# A minibinder against the chloroplastic 20 kDa chaperonin

The surface considered here belongs to the chloroplastic 20 kDa chaperonin of Heterotrichida. It comprises a largely nonpolar loop, the short helix that follows it, and neighbouring strands, including the one that ends the chain. An 80-residue minibinder covers it with three helices and an N-terminal tail.

The target sequence, which may be a single domain of the protein, is: MFSQFRKFTPLLNRVVIKRLDAPKKSAGGILLPESAEKDLQVGEVVSAGPGTHDDYGNFQEIGVKAGQKVLLPAYGGQAFEFQDQKYTIYKDSEILAVLE

The starting binder is: HVRIPPVRLSRKERRRYRRILRMFRKVDRLLNGEPDEEDGDEEFEEEVAKMYAAIKNNPERRRMFRMMLEALEMLLAQNQ

Predicted starting complex, target first:
């Protein structure tokens, strides 16, 4: 039983990502060449902020939502821990692709 | 399916991701039974072989590989 599930919602255009494990550890892992792991990572969106205003004053809703898998640069983002799990906050503009 | 947001890549990022795309393209050719040409260095070809071996008999990995290949193709086409 989960202790207590609460949505962790970042502000503005921030996205909370959980890195997916290497394939040899689980069936759901994402396969990348070893040399690529320093350049790219795959993660799953845990939570996404509401969006932000662009330079023209228009509100832009964030283009990702929880449960989606995403391709990211391996660098950047702000790492943090919550309930003994590692997460990373990225800006939506840093997401390279949505894989589903 | 794959969706690419309007992302801009630096010159270094484009170069690095192109190398990864070249690896994925070779693996894709092997998965499709196409000609196998050794056109990379020893380490590059070893990584291609490792990916192919890990993917070829695993349908879920093949599906994810195809989505990642498509993502790299679209990302680099958008950022040439």
């Amino acid at each position: 039983m989960f202790s207590q599930f609460r949505k962790f919602t970042p502000l503005l255009n921030r996205v909370v990502i959980k890195r997916l494990d290497a394939p040899k550890k689980s069936a759901g892992g994402i396969l990348l060449p070893e040399s690529a792991e320093k350049d790219l990572q795959v993660g799953e969106v845990v939570s996404a902020g509401p969006g932000t205003h662009d330079d023209y004053g228009n509100f832009q809703e964030i283009g990702v939502k929880a449960g989606q898998k995403v391709l990211l640069p391996a660098y950047g983002g702000q790492a943090f821990e919550f309930q003994d799990q590692k997460y990373t906050i990225y800006k939506d503009s840093e997401i390279l692709a949505v894989l589903e | 399916h794959v969706r690419i947001p309007p992302v801009r890549l630096s010159r270094k990022e484009r170069r690095r991701y192109r190398r990864i795309l070249r690896m994925f393209r070779k693996v894709d050719r092997l998965l499709n039974g196409e000609p196998d040409e050794e056109d990379g260095d020893e380490e590059f070809e070893e990584e291609v072989a490792k990916m192919y071996a890990a993917i070829k008999n695993n349908p879920e990995r093949r599906r994810m590989f195809r989505m990642m290949l498509e993502a790299l193709e679209m990302l680099l086409a958008q950022n040439q």

Initially, the binder's tail runs along target residues Leu96 to Glu100. Helix 1 lies against the target between Leu32 and Leu40, helix 2 meets target Leu31, Pro33 and Ser35, and helix 3 reaches target Ile30, Val42 and Leu96.

All structures and outcomes here are computed predictions, with no binding measured. Each candidate carries mutations chosen by a script and is compared with the baseline, the best design so far.

## The N-terminal tail and the polar helix surfaces

With P5M, the binder likely ranks alongside the baseline in predicted binding. Pro5, in the tail, rests on target Leu96. Methionine extends the contact to Ile95 and Ala97 and, having the amide hydrogen that proline lacks, forms a backbone hydrogen bond with Leu96. However, binder Ile4 leaves target Ala97 and binder Glu13 loses its hydrogen bond to target Tyr75, perhaps cancelling the gain.

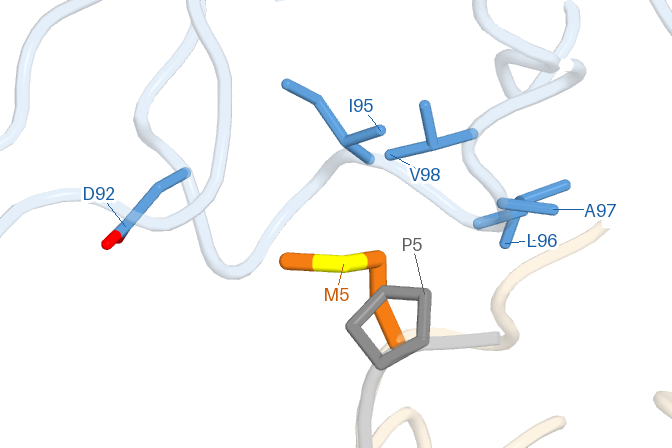
P5M beside target Ile95, Leu96 and Ala97, with the old side chain in gray, the new one in orange and target residues in blue. The close-ups each come from a single predicted structure, whose polar contacts are dashed; the description keeps to bonds found in a majority of the models.

With R63Y, modelled binding holds steady. Neither arginine nor tyrosine keeps a lasting contact with the target from this helix 3 position, which probably explains the tolerance.

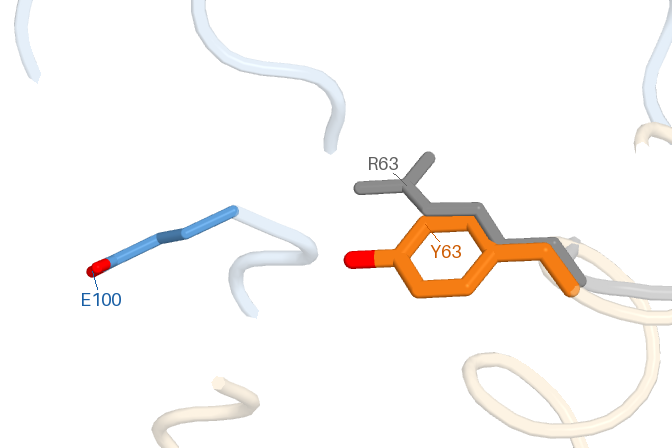
R63Y, shown with target Glu100.

The E47G candidate and the baseline are predicted to bind about equally. Glu47, in helix 2, lies against target Pro33 and Ser35 and hydrogen-bonds to the serine's side chain and backbone. Glycine only grazes them, and binder Arg19 also loses its bond to Ser35. New contacts, from binder Glu43 to target Ser35 and binder Arg61 to target Gly29, may compensate.

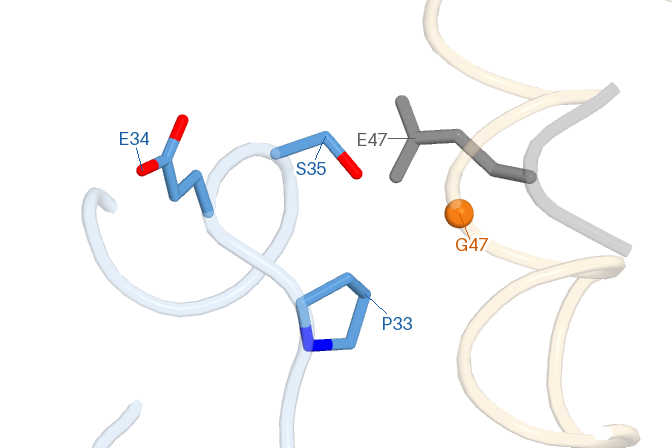
E47G beside target Pro33, Glu34 and Ser35.

I4V improves predicted binding, and this candidate replaces the starting design as the baseline. In the tail, Ile4 sits against target Ala97, whereas valine, one carbon smaller, only brushes Leu96 and Ala97. The contacts do not explain the gain.

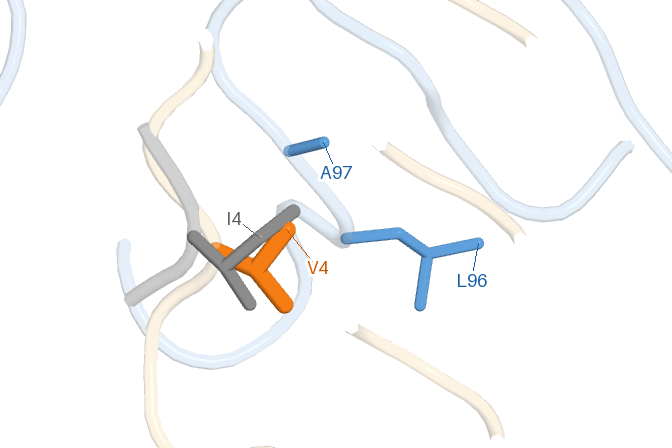
I4V beside target Leu96 and Ala97.

## The target-facing sides of the helices

Next to the baseline, the candidate with I55Y, M64F and M68T is expected to bind worse. In helix 2, Tyr55 hydrogen-bonds to the backbone of target Leu31, where isoleucine has no stable contact. In helix 3, position 64 shifts from target Lys69 to Leu31 and Leu99, and position 68 trades target Leu32 and Val42 for Leu71. Short, polar threonine may cover that nonpolar patch poorly, but its effect cannot be separated from the others.

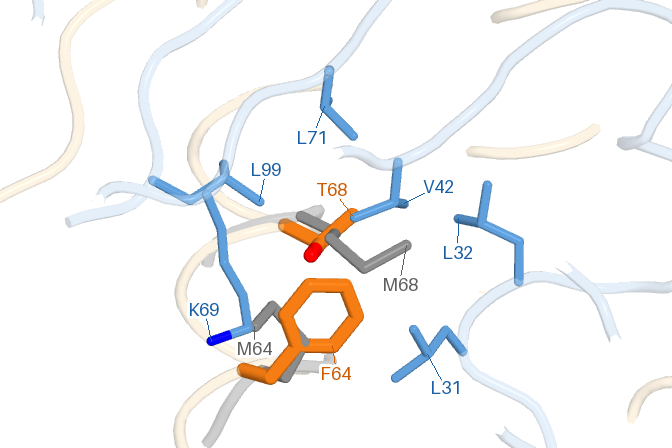
M64F and M68T among target Leu31, Leu32, Val42, Lys69, Leu71 and Leu99.

In terms of predicted binding, L75Y makes the binder far inferior to the baseline. Leu75, in helix 3, rests against target Leu96, and with tyrosine the binder cannot be placed reliably on the target. The site may lack room for a rigid ring with a polar tip.

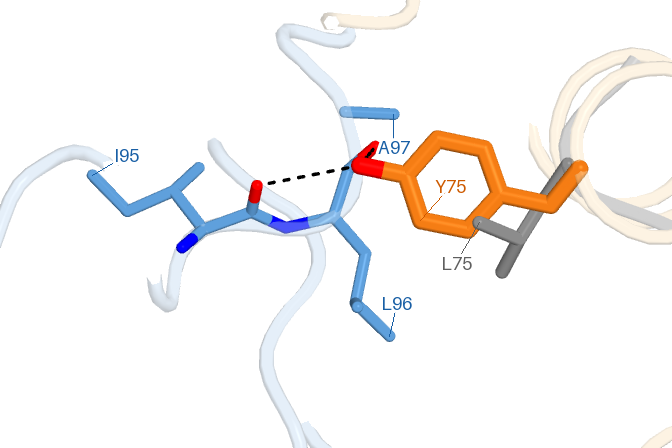
L75Y near target Ile95, Leu96 and Ala97.

With A54K, the binder is expected to rank level with the baseline. Ala54, in helix 2, has no persistent contact in the current baseline, while lysine lies against target Leu31, plausibly through its aliphatic stem. Binder Val2 meanwhile loses touch with target Leu99, and the mutation is set aside.

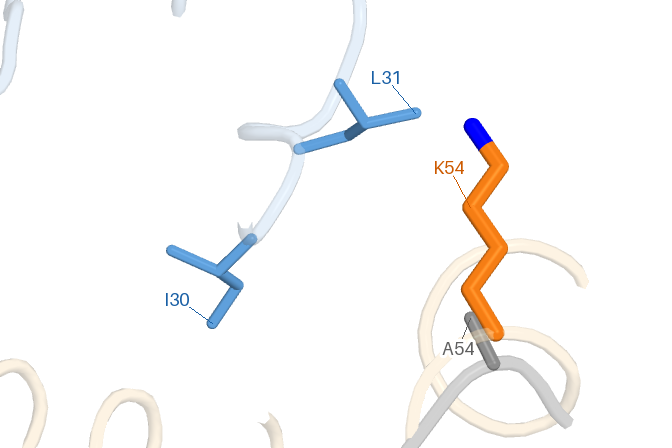
A54K beside target Ile30 and Leu31.

With E13Q, computed binding is essentially unchanged. At this helix 1 position, glutamate and glutamine both lean on target Tyr75 and hydrogen-bond to it, so the negative charge appears dispensable.

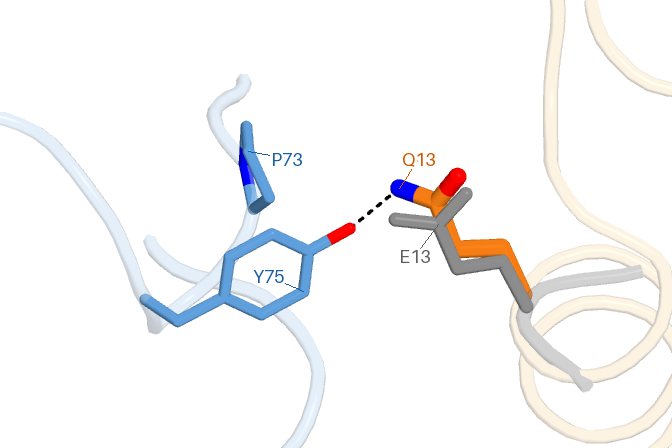
E13Q with target Pro73 and Tyr75.

Set against the baseline, the F24W candidate is predicted to bind more weakly. Phe24, in helix 1, contacts target Pro33, whereas tryptophan settles against Leu32 and Leu40. Binder Glu47 also loses its hydrogen bond to the backbone of target Ser35. The larger ring may disturb how the target's loop and short helix sit on the binder.

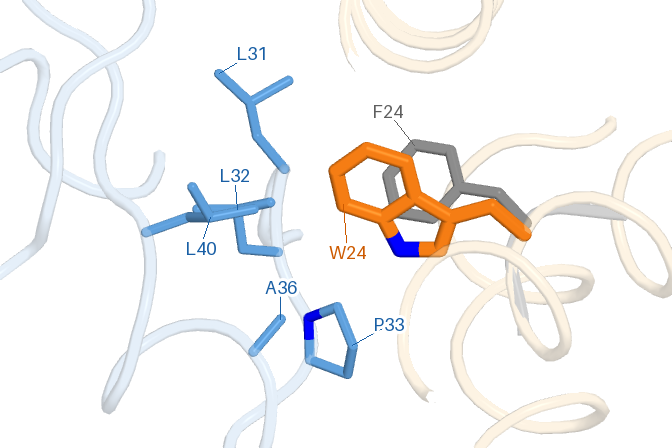
F24W among target Leu32, Pro33, Ala36 and Leu40.

## Around the target's short helix

Together, R3V, E47R and L72P greatly weaken predicted binding, leaving no dependable model of the complex. In the baseline, tail residue Arg3 hydrogen-bonds to the backbones of target Gly63 and Val98, binder Glu47 bonds to target Ser35, and binder Leu72 grazes target Leu40. Arginine at 47 might have suited the nearby target Glu34, but proline probably disrupts helix 3, and valine cannot supply arginine's side-chain hydrogen bonds. The individual contributions remain unresolved.

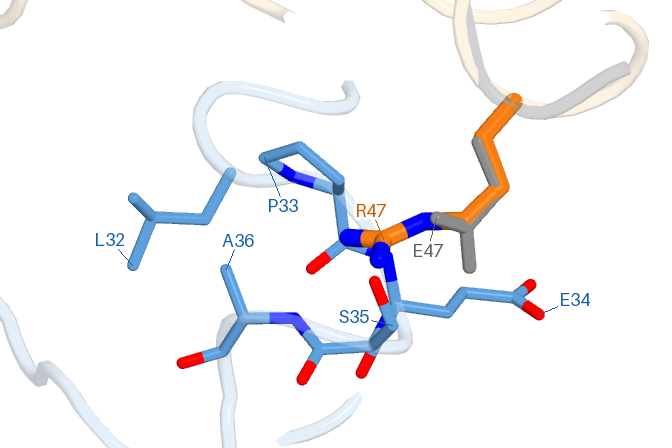
E47R near target Pro33, Glu34 and Ser35, with the candidate superimposed on the baseline's pose.

Compared with the baseline, the candidate with V7K, Y17E and L75A is modelled as binding far worse, and its position on the target is uncertain. Val7 in the tail, Tyr17 in helix 1 and Leu75 in helix 3 all converge on target Leu96, with Tyr17 also covering Asp39 and Leu40. Introducing charges while shortening the leucine probably dismantles this hydrophobic cluster.

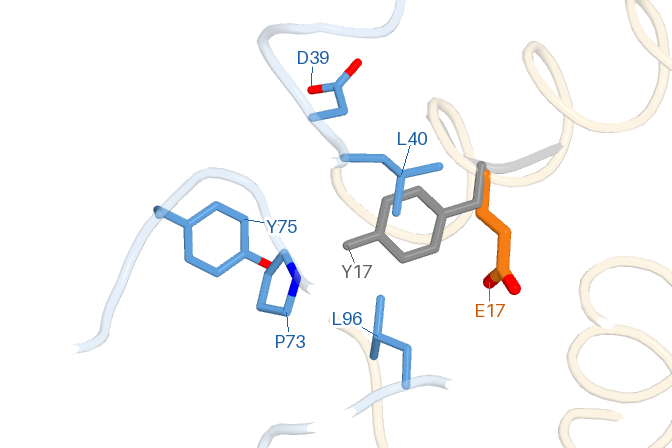
Y17E near target Asp39, Leu40 and Leu96, with the candidate superimposed on the baseline's pose.

In terms of computed binding, M51Y leaves the binder on par with the baseline. Met51, in helix 2, touches target Pro33. Tyrosine spreads across Leu31, Leu32 and Pro33 and hydrogen-bonds to the Leu31 backbone. Binder Glu47 gains a bond to the backbone of target Glu34, while binder Met64 leaves target Lys69. The broader contact brings no clear benefit, and the baseline stays.

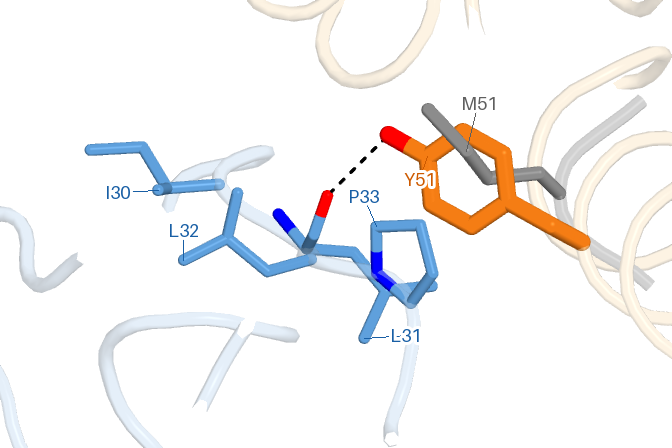
M51Y beside target Leu31, Leu32 and Pro33.

With P5L, Y17F and R61Q, the binder is predicted to rank alongside the baseline. Leu5 keeps proline's contact with target Leu96, adds Ile95 and pairs with the Leu96 backbone. Phe17 retains the tyrosine's contacts with target Asp39, Leu40 and Leu96. In helix 3, Arg61 rests on target Gly29 and Leu31, whereas glutamine hydrogen-bonds to their backbones, possibly an even exchange.

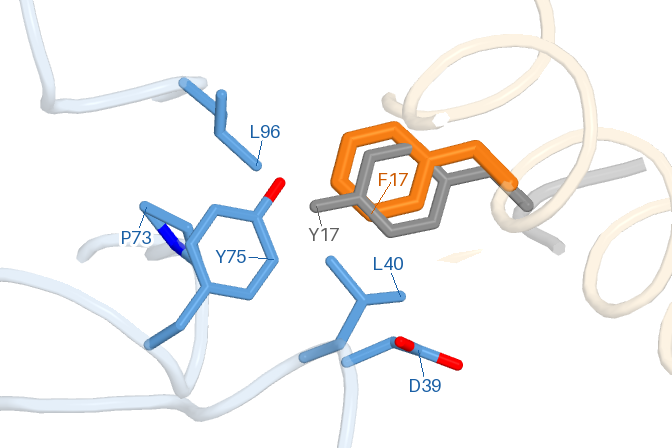
Y17F with target Asp39, Leu40 and Leu96.

With Y17F, K50E and A54E, predicted binding holds steady. Phe17 again preserves the tyrosine's contacts, suggesting that the ring matters more than the hydroxyl. In helix 2, position 50 forms no lasting contact with either charge, while Glu54, unlike alanine, reaches target Leu31.

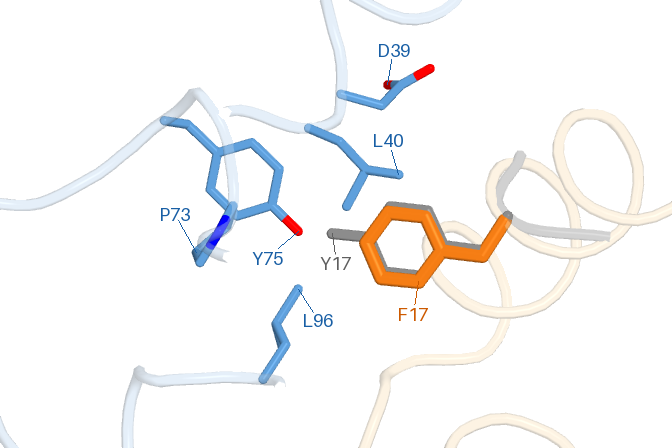
Y17F among target Asp39, Leu40, Pro73, Tyr75 and Leu96.

Relative to the baseline, the candidate with R3H, V4A and Y17R is expected to bind much more weakly. No trustworthy arrangement of the complex emerges. The mutations alter the tail where it meets target Gly63 and Leu96 to Val98, and replace the ring over target Leu40 and Leu96 with a charged group. Burying that charge could be costly despite the nearby target Asp39, although the tail mutations may also contribute.

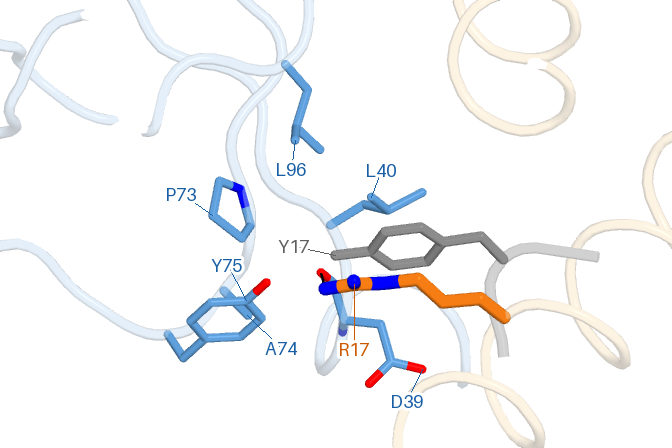
Y17R with target Asp39, Leu40, Tyr75 and Leu96.

V2Y, R16H and E47T jointly cause a large drop in modelled binding, and the binder's placement becomes unclear. In the baseline, binder Val2 touches target Leu99, binder Arg16 lies against target Asp39, and binder Glu47 engages target Pro33 and Ser35. Since glycine is tolerated at 47, loss of the glutamate alone seems an insufficient explanation.

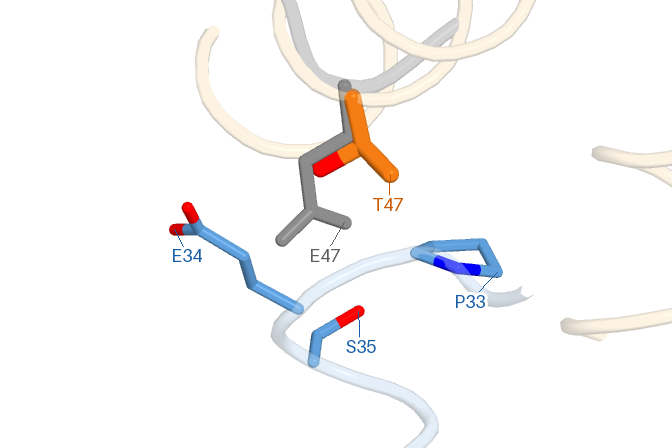
E47T near target Pro33, Glu34 and Ser35, with the candidate superimposed on the baseline's pose.

## The target's loop and adjoining strands

Next to the baseline, the candidate with M51Y, A54K and M64W is predicted to bind better, and all three mutations are carried forward. Where Met64 touches only target Lys69, tryptophan spans Gly29, Ile30, Lys69, Leu99 and Glu100 and hydrogen-bonds to the Gly28 backbone. Its broad ring and NH group seem suited to bridging loop and strands. Tyr51 again extends from target Pro33 to Leu31 and Leu32, bonding to the Leu31 backbone, while Lys54 just grazes Leu31.

Elsewhere, target Glu34 gains a salt bridge with binder Lys50 and a backbone hydrogen bond with binder Glu47. The binder's His1 loses its backbone bond to target Glu100, and its Val2 leaves target Leu99. M51Y and A54K are each neutral alone, which points to M64W or to the combination, but the tryptophan is not tested separately.

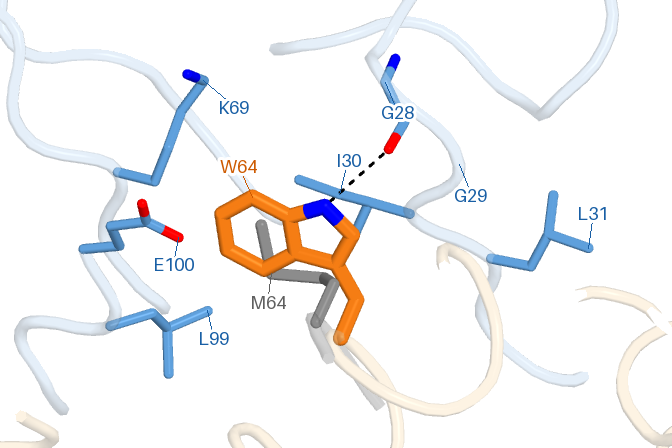
M64W among target Gly28, Gly29, Ile30, Lys69, Leu99 and Glu100.

In terms of expected binding, E47H, K50R and M68Y make the binder far inferior to the new baseline. His47 and Arg50 give up their predecessors' contacts with target Pro33, Glu34 and Ser35. Met68 lies against target Ile30, Leu32 and Leu99, whereas tyrosine meets target Leu40, Gln41, Leu71 and Leu96 and bonds to the backbones of target Gln41 and Leu72. Binder Tyr17 loses target Asp39 and binder Tyr51 loses target Leu31, although binder Arg3 gains a salt bridge with target Glu100. This suggests a shift of the whole binder, attributable to no single mutation.

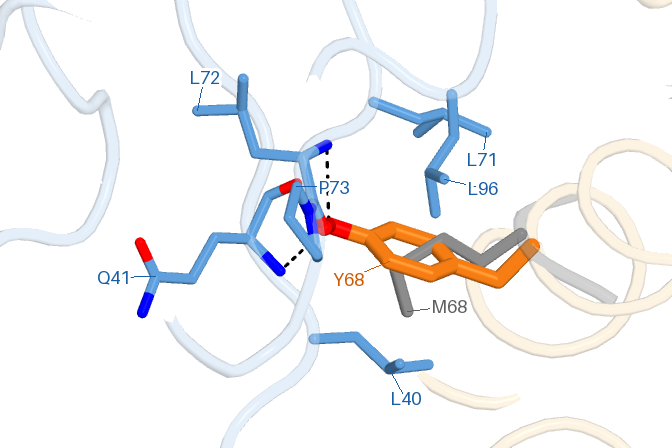
M68Y among target Leu40, Gln41, Leu71, Leu72 and Leu96, with the baseline binder superimposed on the candidate's pose.

With H1S, the binder likely ranks alongside the baseline in modelled binding. At the tip of the tail, histidine only skims target Val98 and Leu99, and serine is similarly loose against these and Glu100. Little seems to depend on this side chain, and histidine is retained.

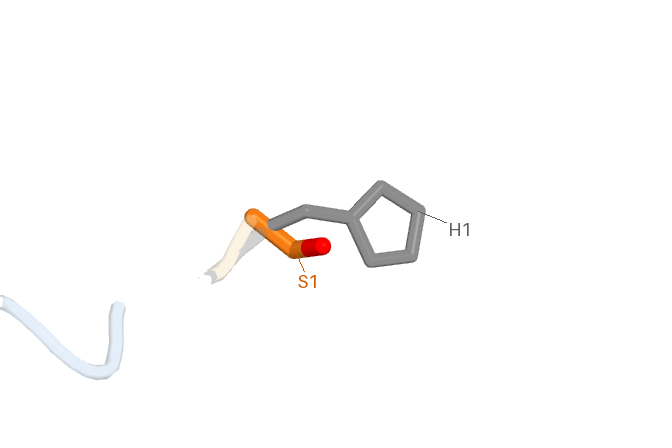
H1S, with no target residue near enough to be drawn.

## The interface as a whole

The best design carries I4V, M51Y, A54K and M64W and is predicted to bind far better than the starting binder. Its sequence is: HVRVPPVRLSRKERRRYRRILRMFRKVDRLLNGEPDEEDGDEEFEEEVAKYYAKIKNNPERRRWFRMMLEALEMLLAQNQ

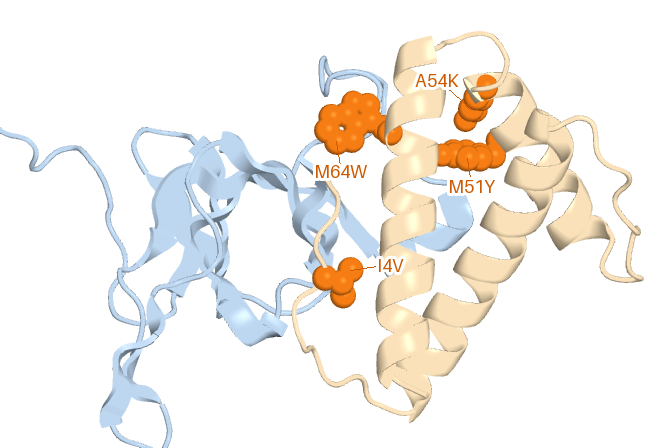
The final complex, with the target in pale blue, the binder in pale orange and the side chains that differ from the start as orange spheres.

The predictions favor a binder that covers two nonpolar regions of the target. Around target Leu40 and Leu96, they favor aliphatic side chains at binder positions 7, 20 and 75 and an aromatic ring, tyrosine or phenylalanine, at 17. Over the target's Gly28 to Pro33 loop and nearby Leu99, they favor binder Phe24 and Met68, with Tyr51 and Trp64 adopted together with Lys54. Binder Arg3 ties the tail to the target's last strand, and valine is preferred to isoleucine at 4. Binder Arg16, Arg19, Glu47 and Lys50 give the target's short helix polar partners, although Glu47 is replaceable by glycine in the starting design. Binder positions 1, 5, 13, 54 and 63 tolerate the substitutions tried.

The predictions disfavor tyrosine at binder position 75 and tryptophan at 24. Less certainly, because the evidence comes from combined mutations, they also disfavor charges at 7 or 17, threonine or tyrosine at 68, and proline within helix 3.